Researcher: The target is acyl carrier protein from Microbacteriaceae: MTDVLLALKRIISTYSDLPSERVGEASTLAELDVDSIFAVELILEIEQLFGVRLSLDEIVADETLGMLADRIINHS

The starting antibody Fv, numbered sequentially along each chain, is: VH: QVQLQQSGPELVRPGASVKISCKASGYGIEYRPTNWVKQRPGQGLEWIGWILELLNESKYNEKFKGKATLTVDKSSSTAFMQLSSLTSEDSAVYFCATGRFSRMAYWGQGTTVTVSS VL: DIVMTQAAFSNPVTLGTSASISCRSSKSVVSSNGKTLLYWYLQRPGQSPQLLIYRASKLESGVPDRFSGSGSGTDFALRISRVEAEDVGVYYCGQNLDNISTFGTGTKLELK

The predicted pose of the binder on its target:
């Protein structure tokens, strides 16, 4: 499990009341109830943690947390 | 060290407009909603609305539609609220507030608007 | 609109004892993903509001742990153990379901 994926799980768990074990690499952003306002906050958190500035269209509801983690890794 | 610094007090006439500012530091203003809250002397808190620049989205308390207009200037890291057609009912302290995950964790110091006839 | 109801005054309290402040919402403040979108604020005389509790029961960073929140659905309480002089002020509950906020009318905490 990558450090990026662990950080994403922590951010999602802070936003939602879901326990961290229910937030998985295969979970889609839609399944985790990541709406447009939360997506904007997620972009900010990712920039602060990893120095990567994603655009809104890079937060894709049908993609998994694992796919988002890969996008962050490959962005730099 | 998120900080919100508001513009100074305003003394205005009935029927005029006023524009008050809220300068954000310690975060990118475009990424978080900026809320505005009214408090009349000796009264409670009343939510006016929020604006989120990155989504080009705002929401207003229905009571304030037509009264308040919210904008953000990203380049100066400043949120604005314009109040139009001022009456004595608009005399109040106005706060801006923001925070992670849409909670109002950080508040400006307040801007007093006094509408005198 | 979701109406938030609070009594205007708490019973005056003695320093070092506990206080409880109630808040009732006219509708459930639970979001579609199960978050209870209920917040507690303290406004001390002459100051801006301070967030104490978010999501009904979670303590905001930097807030003393003598503050705690409880409740569910439409009935909520803020508890202050070992009340201190700096706890004097007006307590507001608030909600932001569907990104539309409303505040309660405020409950003033007074020392005996």
């Amino acid at each position: 499990m990558t450090d990026v994926l662990l950080a994403l799980k922590r951010i999602i768990s802070t936003y939602s009341d879901l326990p961290s074990e229910r937030v998985g690499e295969a979970s889609t952003l839609a399944e985790l109830d990541v709406d447009s306002i939360f997506a904007v906050e997620l972009i900010l958190e990712i920039e602060q943690l990893f120095g990567v500035r994603l655009s809104l269209d890079e937060i894709v509801a049908d993609e998994t947390l694992g796919m988002l983690a890969d996008r962050i890794i490959n962005h730099s | 060290q998120v900080q919100l610094q508001q513009s100074g007090p305003e003394l205005v006439r009935p029927g005029a407009s006023v524009k008050i500012s809220c300068k954000a530091s310690g975060y990118g203003i475009e990424y978080r909603p900026t809320n505005w809250v009214k408090q009349r002397p000796g009264q409670g808190l009343e939510w006016i609305g929020w604006i989120l620049e990155l989504l080009n989205e705002s929401k207003y308390n229905e009571k304030f539609k037509g009264k308040a207009t919210l904008t953000v200037d990203k380049s100066s890291s400043t949120a604005f609220m314009q109040l139009s057609s001022l009456t004595s009912e608009d005399s109040a302290v106005y706060f801006c507030a923001t925070g992670r995950f849409s909670r109002m964790a950080y508040w400006g110091q307040g801007t007093t608007v006094t509408v005198s006839s | 609109d979701i109406v938030m109801t609070q009594a205007a005054f708490s019973n005056p309290v003695t320093l070092g004892t506990s206080a409880s402040i109630s808040c009732r919402s006219s509708k459930s403040v639970v979001s579609s993903n199960g978050k209870t979108l209920l917040y507690w604020y303290l406004q001390r005389p002459g100051q801006s509001p301070q967030l104490l509790i978010y999501r009904a029961s979670k303590l905001e960073s930097g807030v003393p742990d003598r503050f705690s929140g409880s409740g569910s659905g439409t009935d909520f309480a803020l508890r202050i153990s070992r009340v201190e002089a700096e706890d004097v002020g007006v307590y507001y509950c608030g909600q932001n379901l569907d990104n539309i906020s409303t505040f309660g009318t405020g409950t003033k905490l007074e020392l005996k």

Modeller: All structures and binding outcomes here are computed, not measured.

Researcher: The first step takes heavy-chain phenylalanine 101 to tryptophan, light-chain arginine 55 to phenylalanine and light-chain asparagine 99 to proline. Phe101 lies against target Thr14, Tyr15, Phe38 and Glu41, and Asn99 against Ile37. Arg55 pairs with Asp17 and hydrogen-bonds to the Thr14 and Tyr15 backbone.

Modeller: This is expected to be a far weaker binder, with no reliable pose. Phenylalanine cannot supply arginine's charge or hydrogen bonds, which may contribute. The start remains the reference.

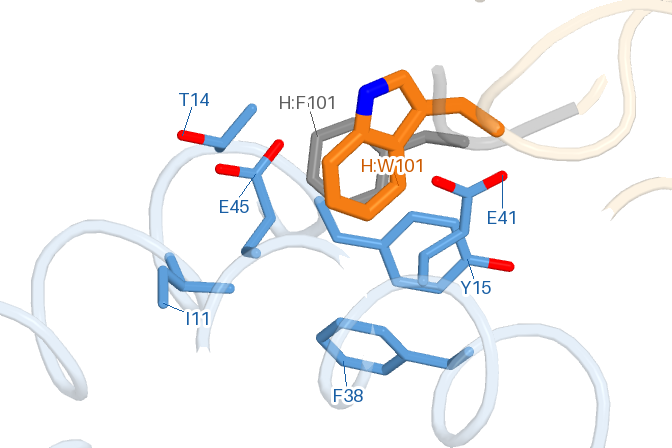
Heavy-chain phenylalanine 101 to tryptophan near Tyr15 and Phe38, with the old side chain gray, the new orange and target residues blue. Throughout, dashed lines are the polar contacts of just the one model drawn; the text follows the consensus of the predictions, so the two can differ.

Researcher: What about heavy-chain tyrosine 31 to glutamine and leucine 52 to aspartate, with light-chain glycine 34 to alanine? Tyr31 covers target Val40 and Leu44, Leu52 meets Ile37 and Val40, and Gly34 grazes Asp17.

Modeller: It underperforms badly in silico and finds no convincing placement. Polar side chains probably suit that hydrophobic helix face poorly.

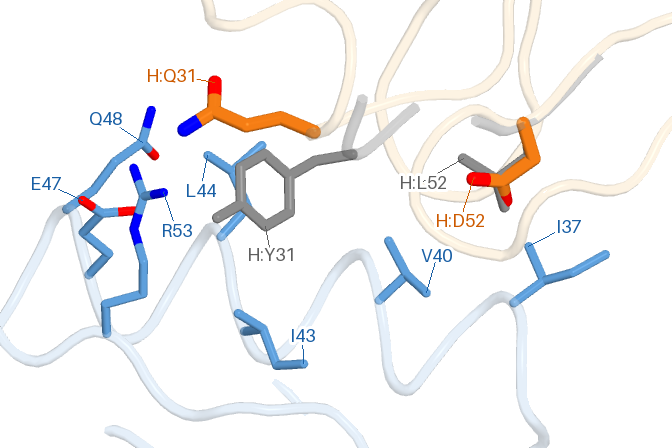
Heavy-chain tyrosine 31 to glutamine and leucine 52 to aspartate, overlaid on the earlier pose near target Ile37, Val40 and Leu44.

Researcher: And heavy-chain leucine 54 to lysine, phenylalanine 101 to leucine and serine 102 to glycine? Leu54 contacts target Val40, Phe101 sits by Tyr15 and Phe38, and Ser102 brushes Ile37.

Modeller: Predicted affinity decreases. Without a trustworthy pose, the cause is unclear.

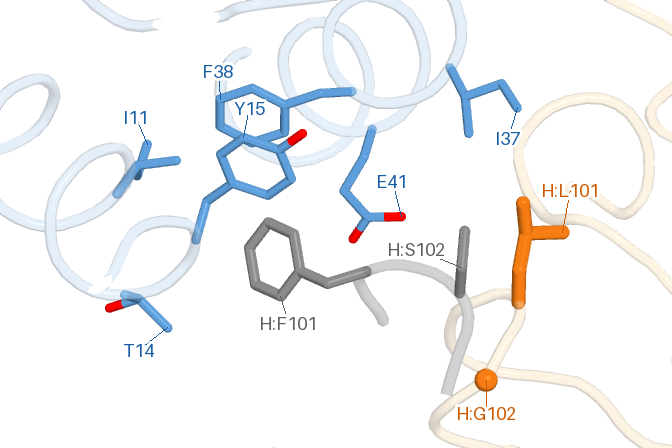
Heavy-chain phenylalanine 101 to leucine and serine 102 to glycine, overlaid on the earlier pose near target Tyr15, Ile37 and Phe38.

Researcher: Suppose heavy-chain phenylalanine 101 to leucine comes with heavy-chain glycine 99 to asparagine and light-chain asparagine 99 to lysine. Gly99 has no lasting contact, while light-chain Asn99 touches target Ile37.

Modeller: That is predicted to improve binding and becomes the reference. Light-chain Lys99 keeps Ile37 and adds a salt bridge to Asp35. Heavy-chain Leu101 meets Phe38 and Glu45, its backbone hydrogen-bonding to Glu41, which Asn99 skims. Light-chain Lys35 trades its Tyr15 hydrogen bond for a bridge to Asp33. Positive charge plausibly suits this acidic surface, though no substitution is isolated.

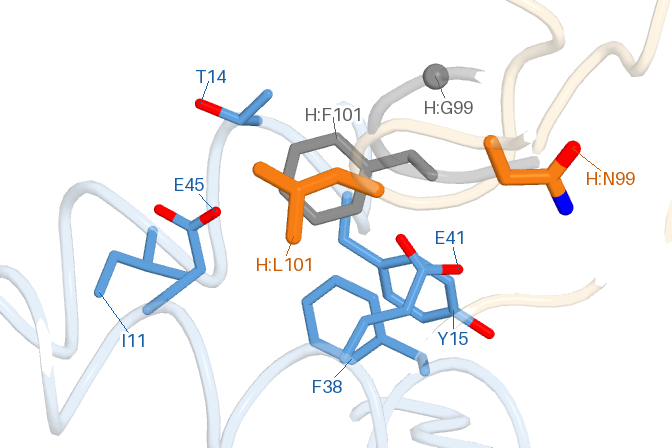
Heavy-chain phenylalanine 101 to leucine and glycine 99 to asparagine near target Phe38, Glu41 and Glu45.

Researcher: From there, take heavy-chain leucine 54 to arginine and serine 102 to glycine, with light-chain lysine 99 to phenylalanine. These rest on target Val40, Tyr15 and Ile37 respectively, and Lys99 also bridges to Asp35.

Modeller: The variant is much less likely to bind, by the model, and its pose is uncertain. Phenylalanine cannot pair with Asp35, but that may be only part of the cause.

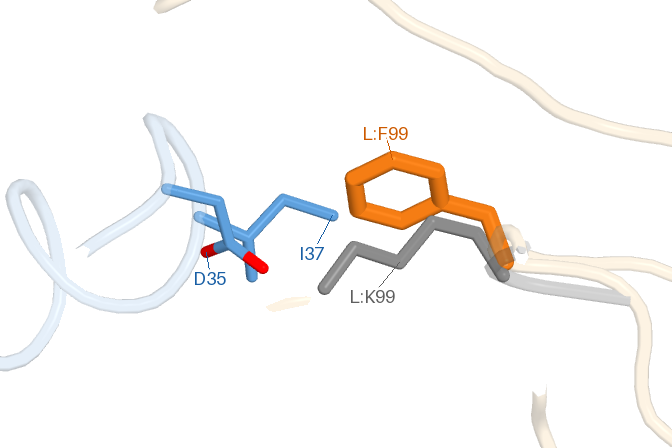
Light-chain lysine 99 to phenylalanine, overlaid on the earlier pose near target Asp35 and Ile37.

Researcher: How about heavy-chain leucine 54 to arginine, leucine 55 to phenylalanine and serine 102 to tryptophan? Leu54 touches target Val40, Leu55 spans Ser36, Ile37 and Val40, and Ser102 meets Tyr15.

Modeller: Predicted affinity drops sharply, with no dependable pose. Three larger side chains may crowd the interface.

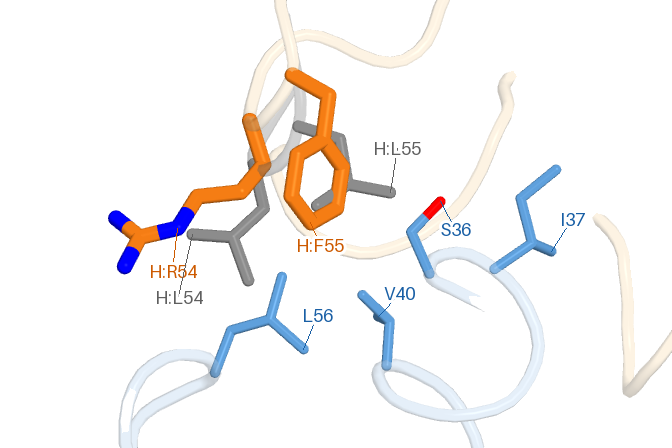
Heavy-chain leucine 55 to phenylalanine and leucine 54 to arginine near target Ser36, Ile37 and Val40.

Researcher: Consider heavy-chain leucine 55 to asparagine and glutamate 57 to tyrosine, plus light-chain lysine 58 to asparagine. Leu55 covers target Ser36, Ile37 and Val40, Glu57 grazes Ser36 and Ile37, and Lys58 skims Thr14 and Asp17.

Modeller: These are predicted to impair binding severely, leaving the placement unresolved. Asparagine likely covers those hydrophobic residues less well than leucine.

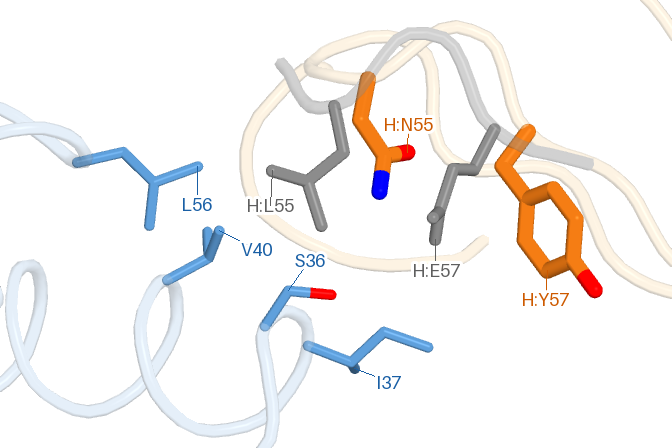
Heavy-chain leucine 55 to asparagine and glutamate 57 to tyrosine near target Ser36, Ile37 and Val40.

Researcher: Next come heavy-chain tyrosine 31 to tryptophan and arginine 100 to histidine, with light-chain lysine 35 to tryptophan. Tyr31 lies across target Val40, Ile43 and Leu44 and hydrogen-bonds to Arg53. Arg100 pairs with Glu45, and Lys35 with Asp33 while touching Tyr15.

Modeller: A much weaker binder is expected, and no credible pose emerges. Giving up two salt-bridging charges could explain it.

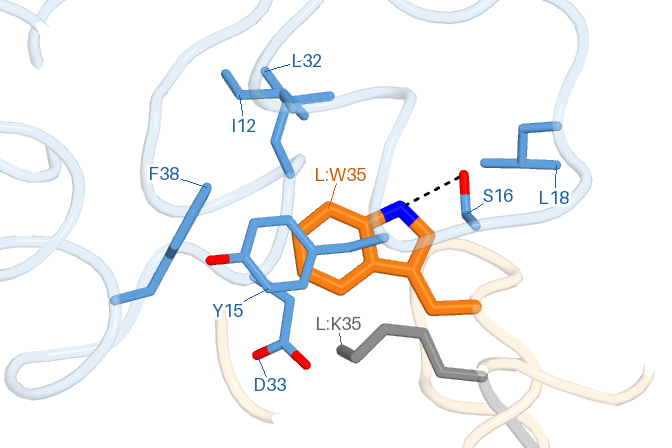
Light-chain lysine 35 to tryptophan near target Tyr15 and Asp33.

Researcher: What of heavy-chain glycine 28 to phenylalanine, leucine 101 to methionine and serine 102 to tyrosine? Gly28 brushes target Leu44, Leu101 engages Phe38, Glu41 and Glu45, and Ser102 contacts Tyr15.

Modeller: The design underperforms heavily in silico, without a settled pose. Rings may not fit where glycine and serine sit.

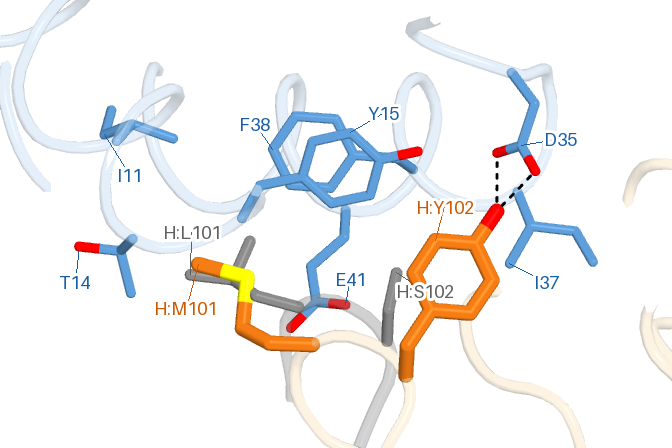
Heavy-chain leucine 101 to methionine and serine 102 to tyrosine near target Tyr15, Phe38 and Glu41.

Researcher: Take heavy-chain leucine 52 to valine and leucine 54 to phenylalanine, with light-chain asparagine 33 to valine. Both leucines touch target Val40, Leu52 also reaches Ile37, and Asn33 meets Asp33.

Modeller: Binding becomes far less likely, by the model, with no firm placement. The heavy-chain pair stays hydrophobic, so shape may matter, and valine is a poor partner for aspartate.

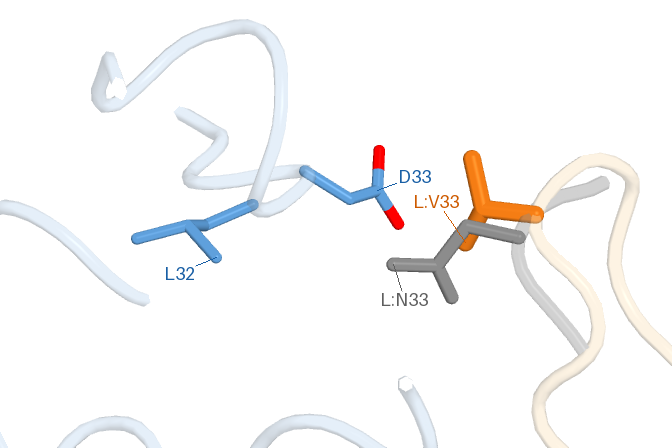
Light-chain asparagine 33 to valine near target Leu32 and Asp33.

Researcher: And heavy-chain glycine 28 to tryptophan, proline 33 to tyrosine and arginine 100 to lysine? Gly28 skims target Leu44, Pro33 sits against Ile37 and Glu41, and Arg100 bridges to Glu45.

Modeller: Predicted affinity falls steeply, and the pose is unreliable. Lysine retains the charge, so the added bulk or its shorter reach may be responsible.

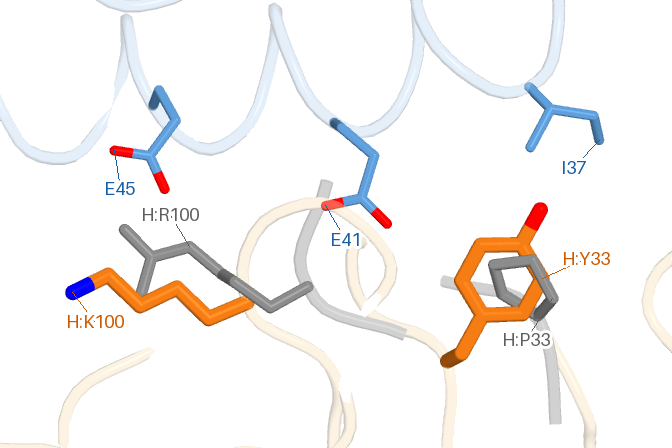
Heavy-chain proline 33 to tyrosine and arginine 100 to lysine near target Ile37, Glu41 and Glu45.

Researcher: Now heavy-chain proline 33 to isoleucine, leucine 54 to lysine and serine 102 to glycine. Pro33 contacts target Ile37 and Glu41, Leu54 Val40, and Ser102 Tyr15.

Modeller: This outperforms the reference in silico and replaces it. Ile33 lies against Ile37, Lys54 keeps Val40, and Gly102 grazes Tyr15 and Glu41. Heavy-chain Arg32 gains a salt bridge to Glu41, while light-chain Lys35 leaves Tyr15. Isoleucine plausibly suits its hydrophobic neighbour. Lys54 and Gly102 both appeared in the third step, so their effect seems to depend on the surrounding sequence.

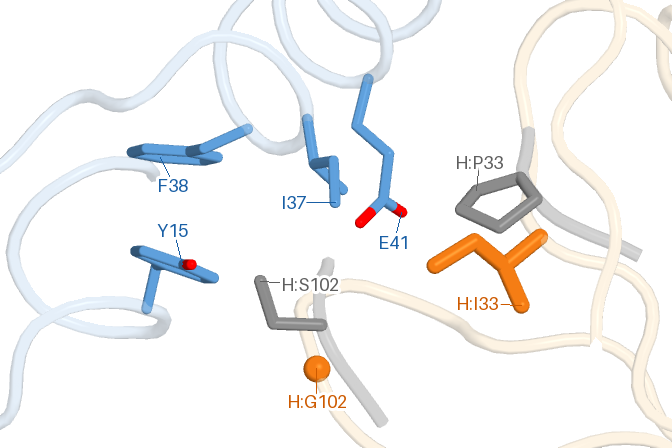
Heavy-chain serine 102 to glycine and proline 33 to isoleucine near target Tyr15, Ile37 and Glu41.

Researcher: What about heavy-chain asparagine 56 to glycine, with light-chain serine 31 to aspartate and leucine 37 to glutamine? None steadily touches the target.

Modeller: It is expected to be a stronger binder and is the new reference. The new residues make no steady contact either, so the effect is presumably indirect, perhaps through loop shape. Heavy-chain Gly102 gains a backbone hydrogen bond to Glu41, and light-chain Lys35 bonds to the Tyr15 backbone. Heavy-chain Trp50 eases off Ile37, while light-chain Asn33 and Lys99 lose their bonds to Asp33 and Asp35.

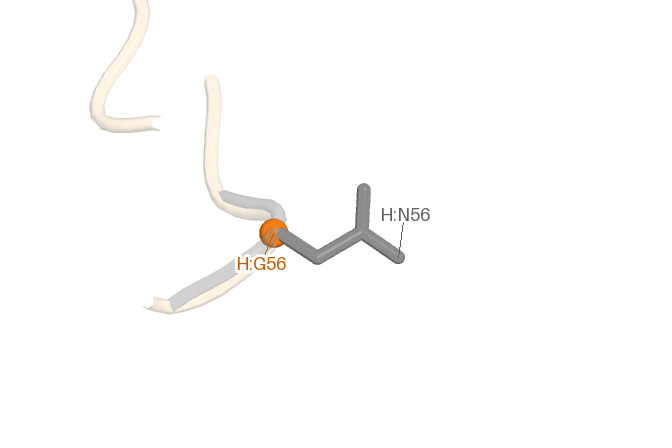
Heavy-chain asparagine 56 to glycine, with no target residue close enough to draw.

Researcher: Then heavy-chain tyrosine 27 to phenylalanine, isoleucine 33 to threonine and leucine 52 to alanine? Tyr27 rests on target Leu44, the other two on Ile37.

Modeller: The set is predicted to impair binding greatly. Phe27 keeps Leu44, but Thr33 only brushes Ile37 and Ala52 loses it. The previous step's contact changes also reverse. Thinner coverage of Ile37 is a likely cause, even with heavy-chain Trp50 returning to it.

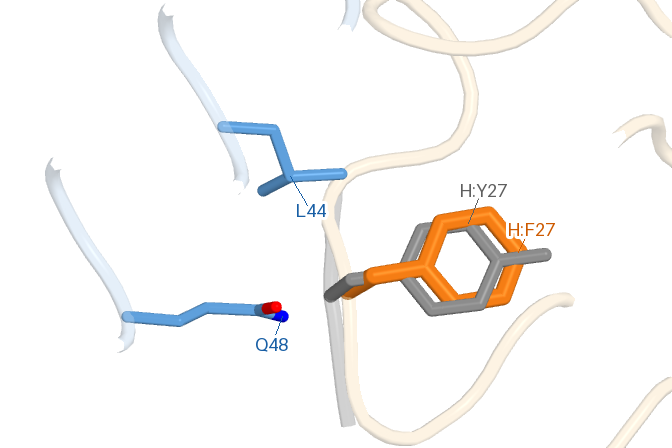
Heavy-chain tyrosine 27 to phenylalanine near target Leu44 and Gln48.

Researcher: Consider heavy-chain glycine 26 to serine, leucine 52 to phenylalanine and leucine 101 to tyrosine. The Gly26 backbone hydrogen-bonds to target Gln48, and Leu52 touches Ile37. Leu101 now contacts Ile11, Thr14, Tyr15, Phe38 and Glu45, its backbone bonding to Glu41.

Modeller: Predicted affinity decreases greatly. Phe52 adds Val40 and heavy-chain Tyr27 gains Glu47, but Ser26 loses the Gln48 bond and Tyr101 loses Tyr15. Both backbone bonds to Glu41 vanish, as does the bridge from light-chain Lys58 to Asp17. The ring at 101 may displace its loop.

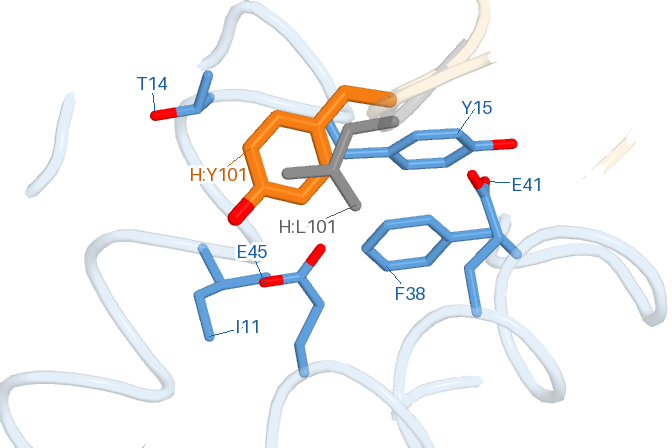
Heavy-chain leucine 101 to tyrosine near target Tyr15, Phe38 and Glu41.

Researcher: How about heavy-chain leucine 55 to phenylalanine, with light-chain lysine 35 to arginine and threonine 36 to lysine? Leu55 spans target Ser36, Ile37 and Val40. Lys35 bonds to the Tyr15 backbone and touches Asp17, which Thr36 grazes.

Modeller: It underperforms by a wide margin in silico. Phe55 trades Ile37 for Leu56, Arg35 meets Ser16 and Asp17 without the backbone bond, and Lys36 makes no steady contact. Several heavy-chain contacts along the target helix also slip. Extra positive charge seems insufficient without the right geometry.

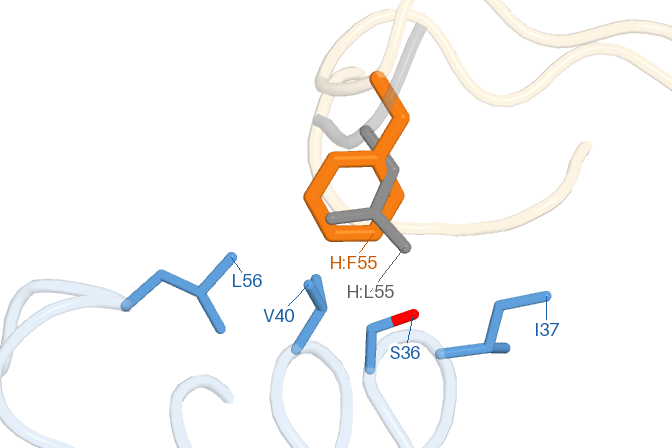
Heavy-chain leucine 55 to phenylalanine near target Ile37, Val40 and Leu56.

Researcher: And heavy-chain tyrosine 31 to threonine, tryptophan 50 to phenylalanine and arginine 100 to methionine? Tyr31 engages target Val40, Ile43, Leu44 and Arg53, Trp50 skims Ile37, and Arg100 pairs with Glu45.

Modeller: By the model, this is far less likely to bind, and no clear pose appears. Threonine probably cannot span tyrosine's patch, and methionine forms no salt bridge.

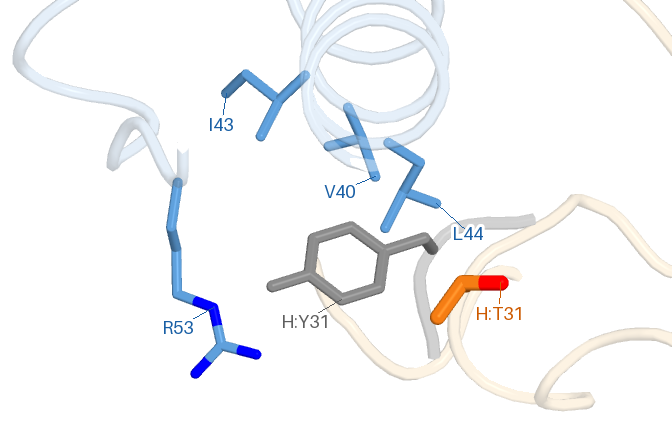
Heavy-chain tyrosine 31 to threonine near target Val40, Leu44 and Arg53.

Researcher: Which design comes out best?

Modeller: The one from the thirteenth step, which also carries the substitutions of the fourth and twelfth. It is expected to be a far stronger binder than the start, with moderate confidence in its interface: VH: QVQLQQSGPELVRPGASVKISCKASGYGIEYRITNWVKQRPGQGLEWIGWILEKLGESKYNEKFKGKATLTVDKSSSTAFMQLSSLTSEDSAVYFCATNRLGRMAYWGQGTTVTVSS VL: DIVMTQAAFSNPVTLGTSASISCRSSKSVVDSNGKTQLYWYLQRPGQSPQLLIYRASKLESGVPDRFSGSGSGTDFALRISRVEAEDVGVYYCGQNLDKISTFGTGTKLELK

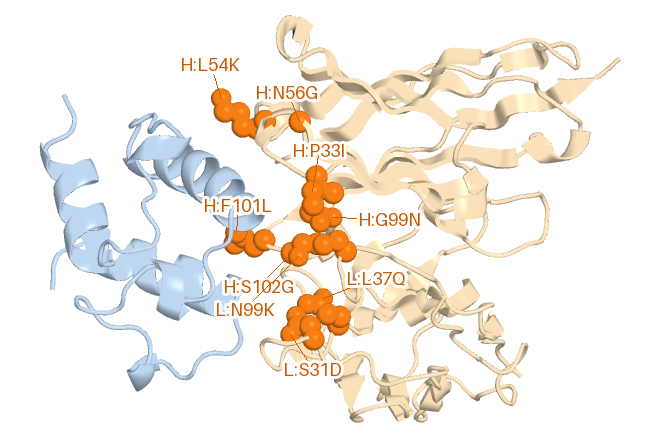
The whole final complex, with the target pale blue, the binder pale orange and side chains differing from the start as orange spheres.

Researcher: What does this target want from a binder?

Modeller: The predictions favor hydrophobic cover on the target helix from Ile37 to Leu44: aliphatic heavy-chain Ile33, Leu52 and Leu55 around Ile37, and aromatic Tyr27 and Tyr31 at Leu44. Heavy-chain Leu101 fits by Tyr15 and Phe38, with small Gly102 beside it and both backbones bonding to Glu41.

They also favor well-placed positive charges: heavy-chain Arg32 and Arg100 for Glu41 and Glu45, and light-chain Lys35, Arg55 and Lys58 around Asp17, with Lys35 and Arg55 bonding to the nearby backbone.

Substitutions always come in groups, so the cautions are inferences. Avoid small or polar residues at heavy-chain 31, 52 and 55, new rings at heavy-chain 28, 33, 55, 101 and 102, and removing the charges that meet Glu45 and Asp17.